# Designing an antibody Fv against a bacterial DUF2188 domain-containing protein

Target sequence: MAKKTSSSKGNTRHVVPHSDGWANKKGGAERASSVYSTKREAEAAAREQSKREGSELVVHGQNGQIQRKDSHGNDPRNIKG

Starting Fv, each chain numbered sequentially: VH: QVQLVQSGAEVKKPGSSVKVSCKASGGTISYQFVSWVRQAPGQGLEWMGWIIPILDVTNYAQKFQGRVIITADESSNTAYMELNSLKSEDTAVYYCAKPAPPKSRSVPLEYISGLAIWGQGTMVTVSS VL: DIVLTQTPLSLPVSLGDQASISCRSSQSLVDDDGDTLLHWYLQKPGQSPKLLIYKVSNRFSGVPDRFSGSGSGTDFTLKISRVEAEDLGVYFCSQDLSGLPFTFGAGTKLELK

Backbone model:
Amino acid sequence: MAKKTSSSKGNTRHVVPHSDGWANKKGGAERASSVYSTKREAEAAAREQSKREGSELVVHGQNGQIQRKDSHGNDPRNIKG
Amino acid sequence: QVQLVQSGAEVKKPGSSVKVSCKASGGTISYQFVSWVRQAPGQGLEWMGWIIPILDVTNYAQKFQGRVIITADESSNTAYMELNSLKSEDTAVYYCAKPAPPKSRSVPLEYISGLAIWGQGTMVTVSS
Amino acid sequence: DIVLTQTPLSLPVSLGDQASISCRSSQSLVDDDGDTLLHWYLQKPGQSPKLLIYKVSNRFSGVPDRFSGSGSGTDFTLKISRVEAEDLGVYFCSQDLSGLPFTFGAGTKLELK
Repeated sequence: MAKKTSSSKGNTRHVVPHSDGWANKKGGAERASSVYSTKREAEAAAREQSKREGSELVVHGQNGQIQRKDSHGNDPRNIKG
Repeated sequence: QVQLVQSGAEVKKPGSSVKVSCKASGGTISYQFVSWVRQAPGQGLEWMGWIIPILDVTNYAQKFQGRVIITADESSNTAYMELNSLKSEDTAVYYCAKPAPPKSRSVPLEYISGLAIWGQGTMVTVSS
Repeated sequence: DIVLTQTPLSLPVSLGDQASISCRSSQSLVDDDGDTLLHWYLQKPGQSPKLLIYKVSNRFSGVPDRFSGSGSGTDFTLKISRVEAEDLGVYFCSQDLSGLPFTFGAGTKLELK
């Protein structure tokens, strides 16, 4: 943990399956930031945190596959607040 | 387009381990899972597990839990599958496979389910 | 685990025939978003599997329109309207709904009579 170096690859925030439900986890982090019993709760938390961080929100399905991505208007082709 | 190239065939003795590599080109492996699927000679397909490299999150089929270790090295864009305590029943072709990349920056995001991209396979033979 | 049962296990055909392969799931494959996560692969002799159809009926890029998928609930069908020599091989249905274990049907070998 303490030796992990942040990089531009790690500027993502993920909603991913977890043994106790669904995790809100920063890309590159060793541990989830929070874990919820429902996907809706995890996504809400991850979305709020990704907006504050300026990170890209990446939502996975139960099978691990990416279902949705949201850059919160930081995409050059998608001008939103 | 994304391509997956696997390490070469291996011949192993029972009780040993094998580590198969899967190097991607034409795209990063970081964000989507990379699955490992094996096929014994003349048999069907058996899913072993996946890794999402940037998260270092793995998901193993229960049958392989405790014997399989799936890892990834983002800097070399390579996934690995290690299978320990090999038995003759582990003789198979081992594939890495991943989904097609999602359309970037589209709203709504359109994705293609299923394993669209496969490595060429690595034959692992376990014999005395 | 979700069991996928394919029938037939062997399907002898002449070139130009229509072929039909069944896949039955032990449970519904509908996910939280309403998608049905049933896919079809073709493995030609000596090759890796190739994705043909995803989410029941969507042809993957480059797949000829003689291939079609259909079904709902737990019953699914792959059809080939006119079999060509390049279509010979083993067809697998697959599901990735449960997220923990992806599973495959046992395969259907499409072969010449």

All structures here, and every verdict on whether a mutation raises, lowers or preserves binding, are computed rather than measured.

## Round 1

Is heavy-chain Phe33Asp with Ile54Thr an upgrade on the starting design?

Result: No, a large predicted downgrade. In the parent, meaning the best design so far, Phe33 (CDR-H1) rests on target Gly64 and Gln65. Ile54 (CDR-H2) lies against target Gly27 and hydrogen-bonds to Gly28, backbone to backbone. The variant cannot be placed reliably. Polar replacements may be costly to bury, but either mutation could be responsible.

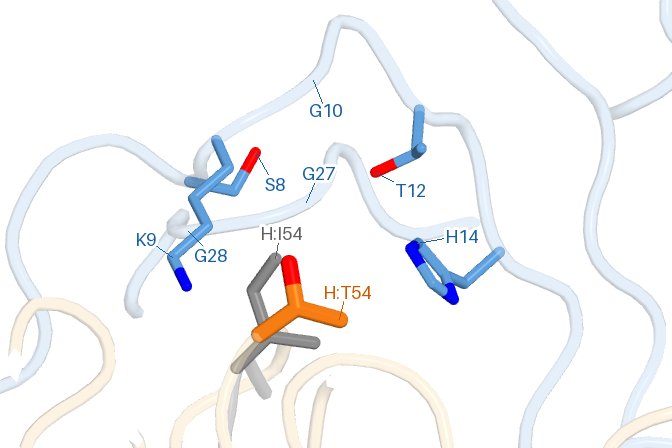
Heavy-chain Ile54Thr near target Gly27 and Gly28, with the old side chain gray, the new one orange and the target blue. The close-ups each come from a single predicted structure, whose polar contacts are dashed; a bond that most other predictions lack is treated as absent in the text.

## Round 2

Evaluate heavy-chain Pro99Thr: better binder, worse binder, or equivalent?

Result: A worse binder, by prediction. Pro99 in CDR-H3 sits against target Gln65, and with threonine the binding pose becomes uncertain. Proline's ring restricts the backbone, so it may help shape the loop.

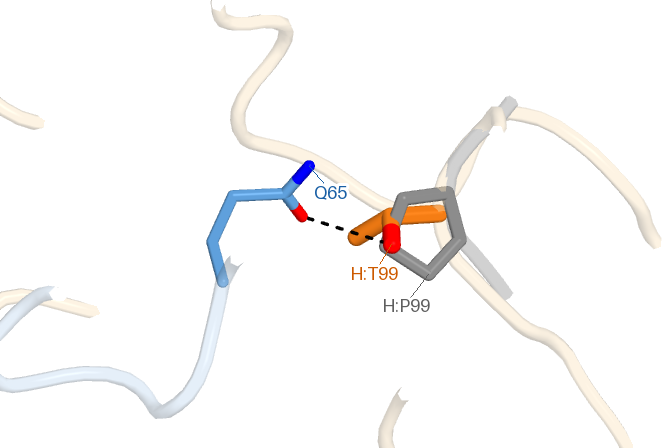
Heavy-chain Pro99Thr beside target Gln65.

## Round 3

Does the variant with heavy-chain Leu55Phe and light-chain Asp96Lys bind more tightly than the parent?

Result: No; predicted binding is far weaker. Leu55 (CDR-H2) nestles against target strand residues His14, Val16 and Lys25, its backbone hydrogen-bonding to Lys25. Asp96 (CDR-L3) hydrogen-bonds to target Asn63. No dependable pose emerges for the variant. Crowding by the ring or the charge reversal could explain the loss.

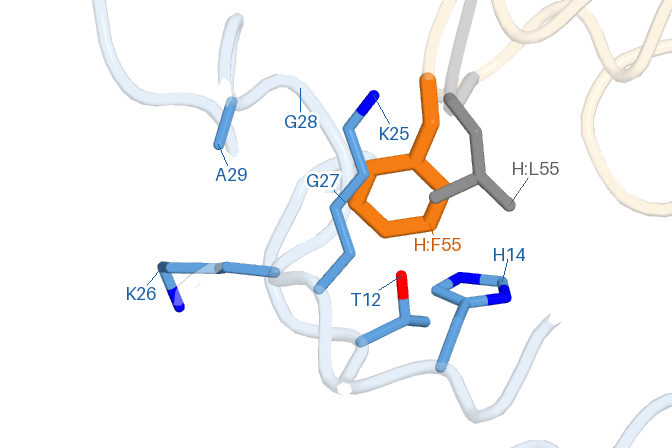
Heavy-chain Leu55Phe, overlaid on the parent's pose, near target His14 and Lys25.

## Round 4

Would you expect heavy-chain Phe33Tyr with light-chain Leu37Lys to loosen the hold on the target?

Result: Yes, the modelled hold loosens greatly. Tyrosine adds a hydroxyl to the ring that meets target Gly64 and Gln65. Lysine puts a charge in CDR-L1, where Leu37 only grazes target Asn63. Either might fit poorly, but the variant's pose is too uncertain to tell.

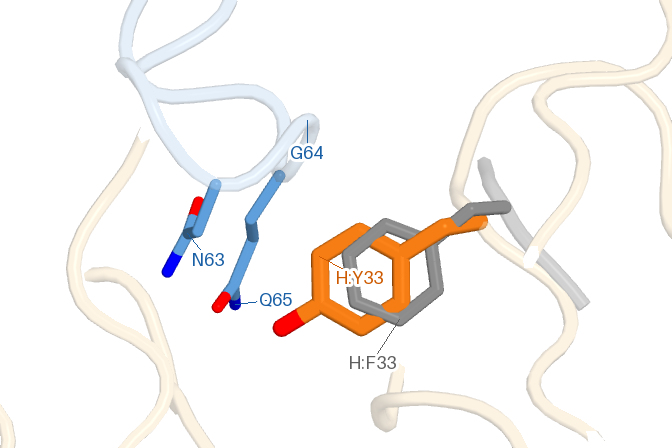
Heavy-chain Phe33Tyr, overlaid on the parent's pose, beside target Asn63, Gly64 and Gln65.

## Round 5

Is heavy-chain Gln32Thr with Ile52Thr something I'd regret ordering?

Result: Probably; predicted binding gets worse. Gln32 (CDR-H1) leans on target Ile66, and Ile52 (CDR-H2) on target His60. The smaller threonines may fall short of these partners, though the model offers no trustworthy pose to check.

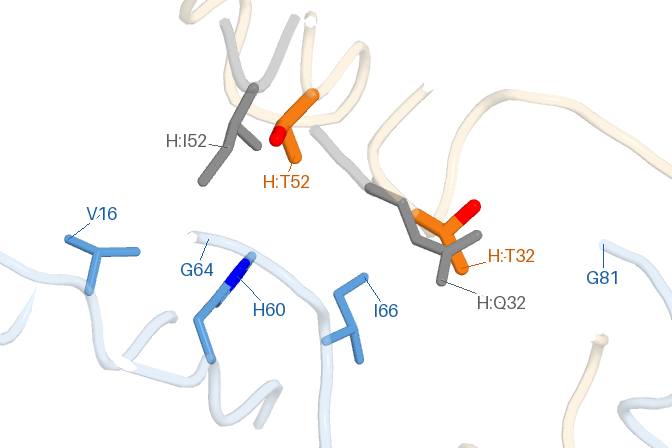
Heavy-chain Ile52Thr and Gln32Thr near target His60 and Ile66.

## Round 6

What is heavy-chain Phe33Ala with light-chain Asp33Asn likely to do to binding?

Result: Likely enhance it greatly, according to the prediction. Heavy-chain Ala33 keeps contact with target Gly64 but gives up Gln65. In CDR-L1, Asp33 hydrogen-bonds to target Gln67 and forms a salt bridge with Arg68; Asn33 simply rests against Gln67, while light-chain Asp32 gains a hydrogen bond to it.

A small alanine may let the target loop settle closer, or removing a charge may ease repulsion among CDR-L1's aspartates. Neither mutation is tested alone, and both carry forward into the new parent.

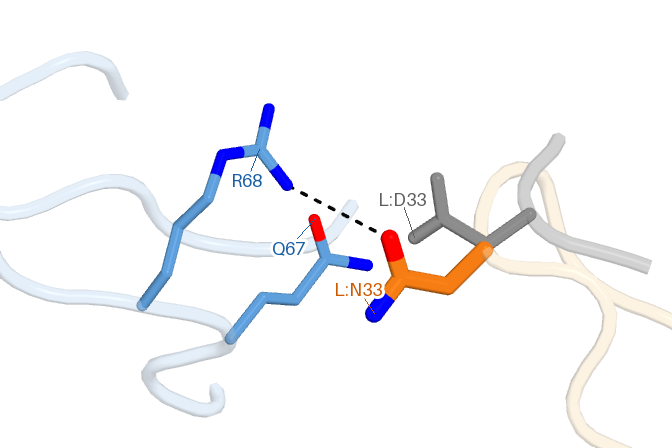
Light-chain Asp33Asn beside target Gln67 and Arg68.

## Round 7

Is light-chain Asp32Asn with Leu37Ile an upgrade?

Result: No, a steep computed downgrade. Asp32 forms a salt bridge with Lys39 on the target's helix and hydrogen-bonds to Gln67, whereas Leu37 just brushes target Asn63. The variant's placement is unreliable. Asparagine cannot make that salt bridge, a plausible cause, but both variants that alter Leu37 also fare badly.

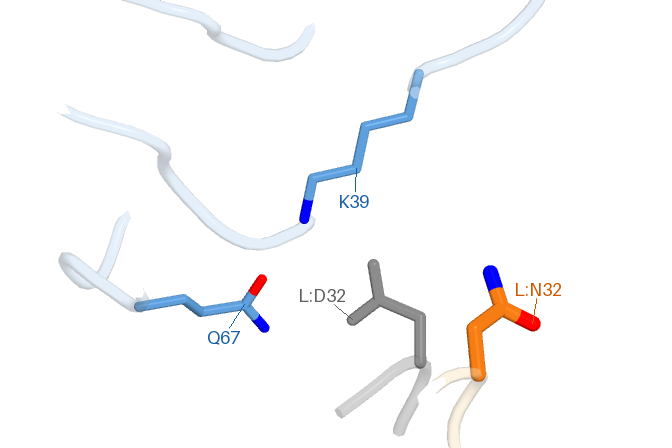
Light-chain Asp32Asn near target Lys39 and Gln67.

## Round 8

Evaluate light-chain Asn33Trp with Ser98Thr: better, worse, or equivalent?

Result: A much worse binder in the model. Trp33 keeps the contact with target Gln67, adds a hydrogen bond to it and reaches Arg68. In CDR-L3, Thr98 loses serine's steady contact with target Gln62. The pose shifts, and light-chain Asp96 presses on target Asn63. The added bulk may displace the Fv, outweighing the new contacts.

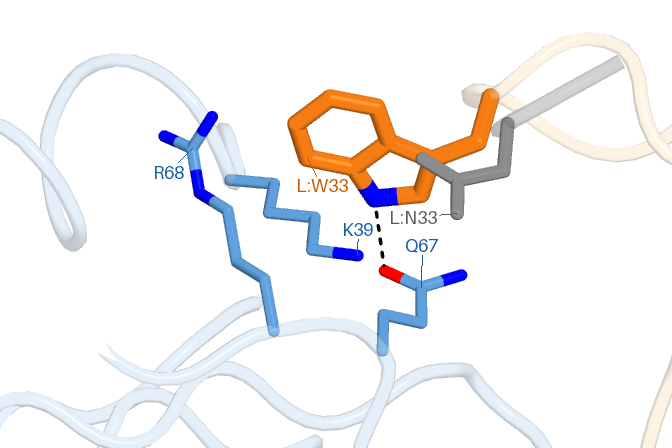
Light-chain Asn33Trp near target Lys39, Gln67 and Arg68.

## Round 9

Does heavy-chain Ile54Val with Tyr111Glu bind more tightly than the parent?

Result: No, predicted binding is essentially unchanged. Val54 preserves the contact with target Gly27 and the backbone bond to Gly28, and also touches Lys9. In CDR-H3, Glu111 meets target Ile66 as tyrosine does, while heavy-chain Pro102 picks up target Lys69. Largely preserved contacts fit the even outcome, and the parent stays.

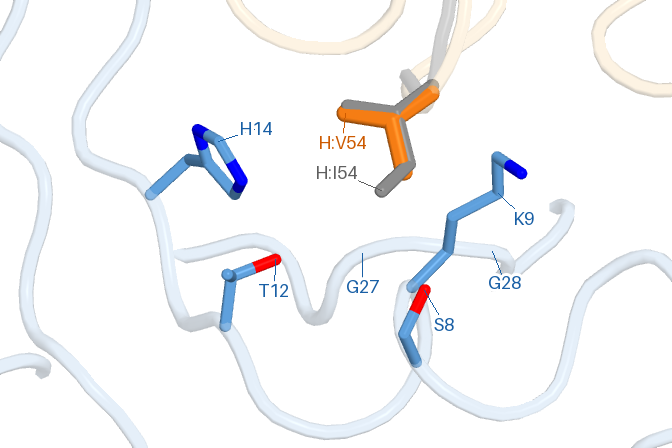
Heavy-chain Ile54Val near target Lys9, Gly27 and Gly28.

## Round 10

Would you expect light-chain Ser98Gly to loosen the hold?

Result: No, it is predicted to tighten it. Ser98 sits against target Gln62, while glycine only skims Gln62 and Asn63. Contacts alone do not explain the gain; glycine may give CDR-L3 room or backbone freedom beside this target loop. The mutation joins the parent.

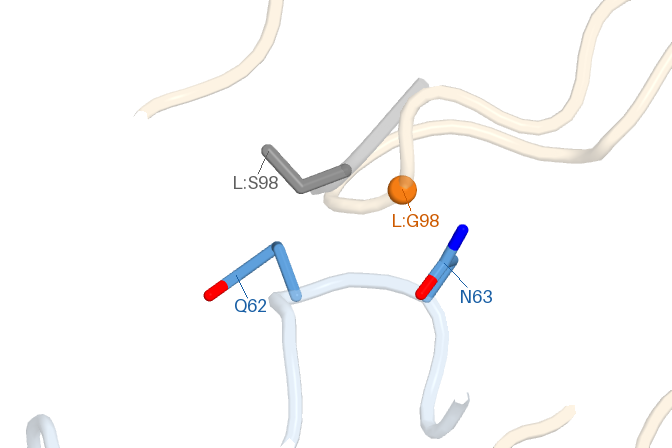
Light-chain Ser98Gly beside target Gln62 and Asn63.

## Round 11

Would I regret ordering light-chain Asp31Glu?

Result: Not really; computed binding is about the same. The longer acid in CDR-L1 retains the hydrogen bond to target Gln67. Heavy-chain Tyr111 and light-chain Asn33 lose their packing against Gln67, apparently at little cost. The parent is kept.

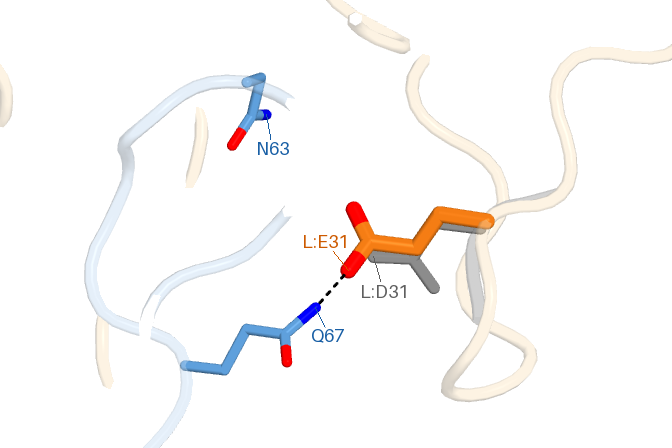
Light-chain Asp31Glu near target Asn63 and Gln67.

## Round 12

What is heavy-chain Tyr31Asp with light-chain Asp31Asn likely to do to binding?

Result: Likely enhance it, the model says. In CDR-H1, Tyr31 hydrogen-bonds to the backbone of target Ser8; aspartate instead contacts target Ile66 and forms a salt bridge with Lys69. Light-chain Asn31 gives up the hydrogen bond to target Gln67 and hardly reaches it. The new charge pair is an appealing explanation, though it is not isolated. Both mutations enter the parent.

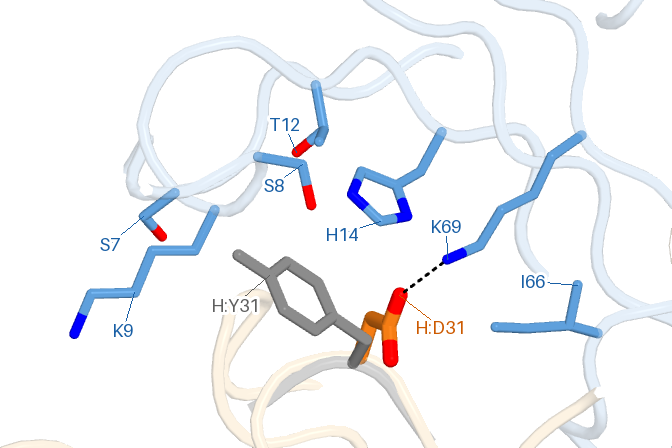
Heavy-chain Tyr31Asp near target Ser8, Ile66 and Lys69.

## Round 13

Is light-chain Gly98Pro with Gly99Ser an upgrade?

Result: No, a major predicted downgrade. Pro98 makes fuller contact with target Gln62, which Ser99, like the glycine it replaces, only brushes. Heavy-chain Trp50 gains contact with target Pro17, and light-chain Asp96 adds packing and a hydrogen bond at target Asn63. These gains do not account for the decline; replacing both glycines may strain CDR-L3.

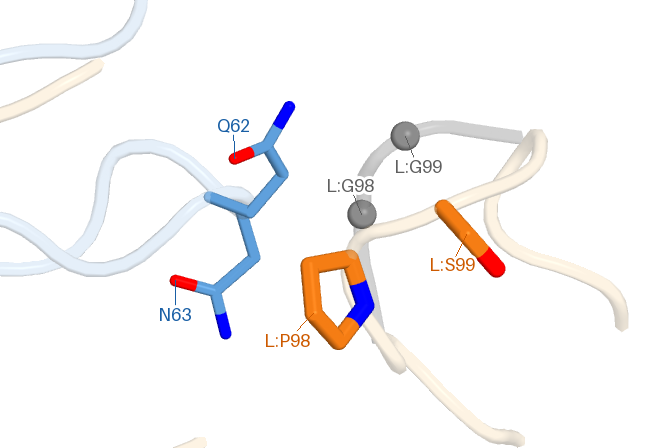
Light-chain Gly98Pro and Gly99Ser beside target Gln62 and Asn63.

## Round 14

Evaluate heavy-chain Ile54Leu with Leu115Pro: better, worse, or equivalent?

Result: Equivalent, as modelled. Leu54 still touches target Lys9 and Gly27 but lacks the backbone bond to Gly28. Position 115 in CDR-H3 has no lasting target contact either way. Heavy-chain Gly114 and light-chain Asp96 gain hydrogen bonds to target Gln65 and Asn63, respectively, while heavy-chain Leu109 leaves target Lys69. These shifts may cancel out, and the parent stays.

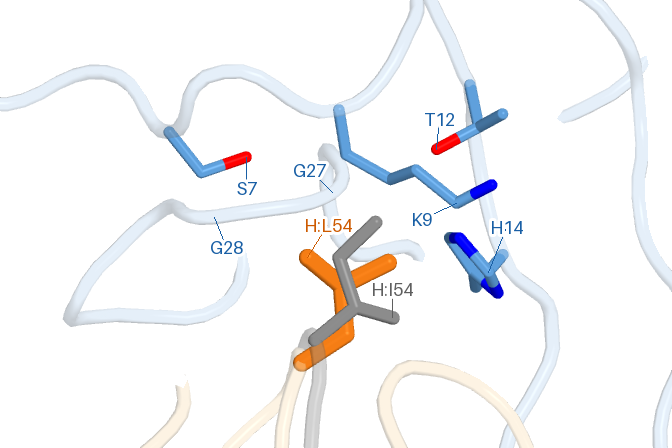
Heavy-chain Ile54Leu near target Lys9, Gly27 and Gly28.

## Round 15

Does heavy-chain Ile54Phe bind more tightly than the parent?

Result: No; binding is predicted to be weaker. Phe54 lies on target Gly27 and Gly28, without the Lys9 contact or the backbone bond. Heavy-chain Trp50 gains target Pro17, but heavy-chain Ile52 loses target His60, and heavy-chain Asp31 loses both target Ile66 and the Lys69 salt bridge. Since the leucine variant tolerates losing the backbone bond, the ring's disturbance of neighboring contacts seems the likelier cause.

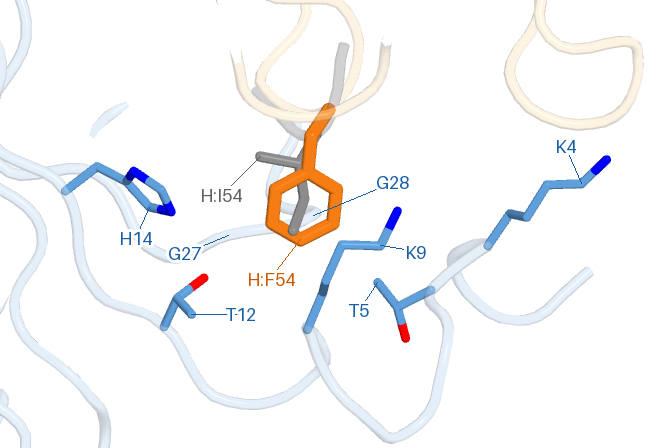
Heavy-chain Ile54Phe near target Lys9, Gly27 and Gly28.

## Round 16

Would you expect heavy-chain Tyr111Glu with Ser113Gly to loosen the hold?

Result: No, the predicted hold is about unchanged. Position 111 moves from target Gln67 to Gln65, and Gly113 forfeits serine's hydrogen bond to Gln65. Heavy-chain Pro102 and Leu109 pick up target Ile66 and Arg68, respectively, while light-chain Asn33 loses target Gln67. CDR-H3 seems able to trade contacts here. Neither mutation is kept.

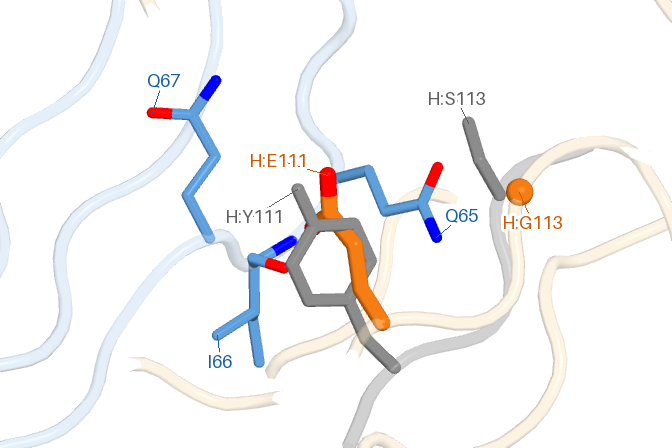
Heavy-chain Tyr111Glu and Ser113Gly near target Gln65, Ile66 and Gln67.

## The best design and what the target wants

The best design comes from round 12, carrying heavy-chain Tyr31Asp and Phe33Ala with light-chain Asp31Asn, Asp33Asn and Ser98Gly. It is predicted to bind far better than the starting Fv, with a confidently modelled interface.

Final sequence: VH: QVQLVQSGAEVKKPGSSVKVSCKASGGTISDQAVSWVRQAPGQGLEWMGWIIPILDVTNYAQKFQGRVIITADESSNTAYMELNSLKSEDTAVYYCAKPAPPKSRSVPLEYISGLAIWGQGTMVTVSS VL: DIVLTQTPLSLPVSLGDQASISCRSSQSLVNDNGDTLLHWYLQKPGQSPKLLIYKVSNRFSGVPDRFSGSGSGTDFTLKISRVEAEDLGVYFCSQDLGGLPFTFGAGTKLELK

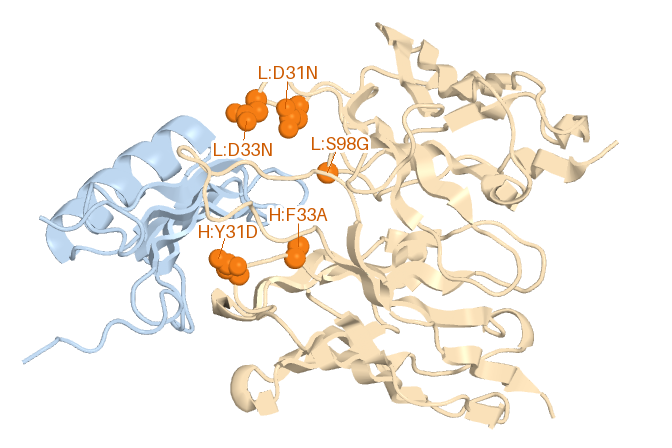
The final complex, with the target pale blue, the binder pale orange and side chains that differ from the start as orange spheres.

The predictions favor a close fit around the target's Gln62–Ile66 loop. Heavy-chain Trp50 and light-chain Asp96 and Phe102 hold target Asn63, while heavy-chain Pro99 meets Gln65. Small residues suit the loop's surroundings: glycine at light-chain 98 and, on evidence from a paired mutation, alanine at heavy-chain 33.

In CDR-H2, they favor aliphatic side chains: Ile52 against target His60, Leu55 against His14, Val16 and Lys25, and isoleucine, valine or leucine at 54 beside Gly27. Acids appear useful where they meet a target lysine, as heavy-chain Asp31 does with Lys69 and light-chain Asp32 with Lys39. Neutral asparagine serves at light-chain 31 and 33, and heavy-chain 111 and 113 look tolerant.

The clearest things to avoid are phenylalanine at heavy-chain 54 and threonine in place of heavy-chain Pro99. Paired mutations also caution against added bulk at heavy-chain 55 or light-chain 33, removing the acids at light-chain 32 or 96, changing light-chain Leu37, and stiffening CDR-L3 at 98 and 99.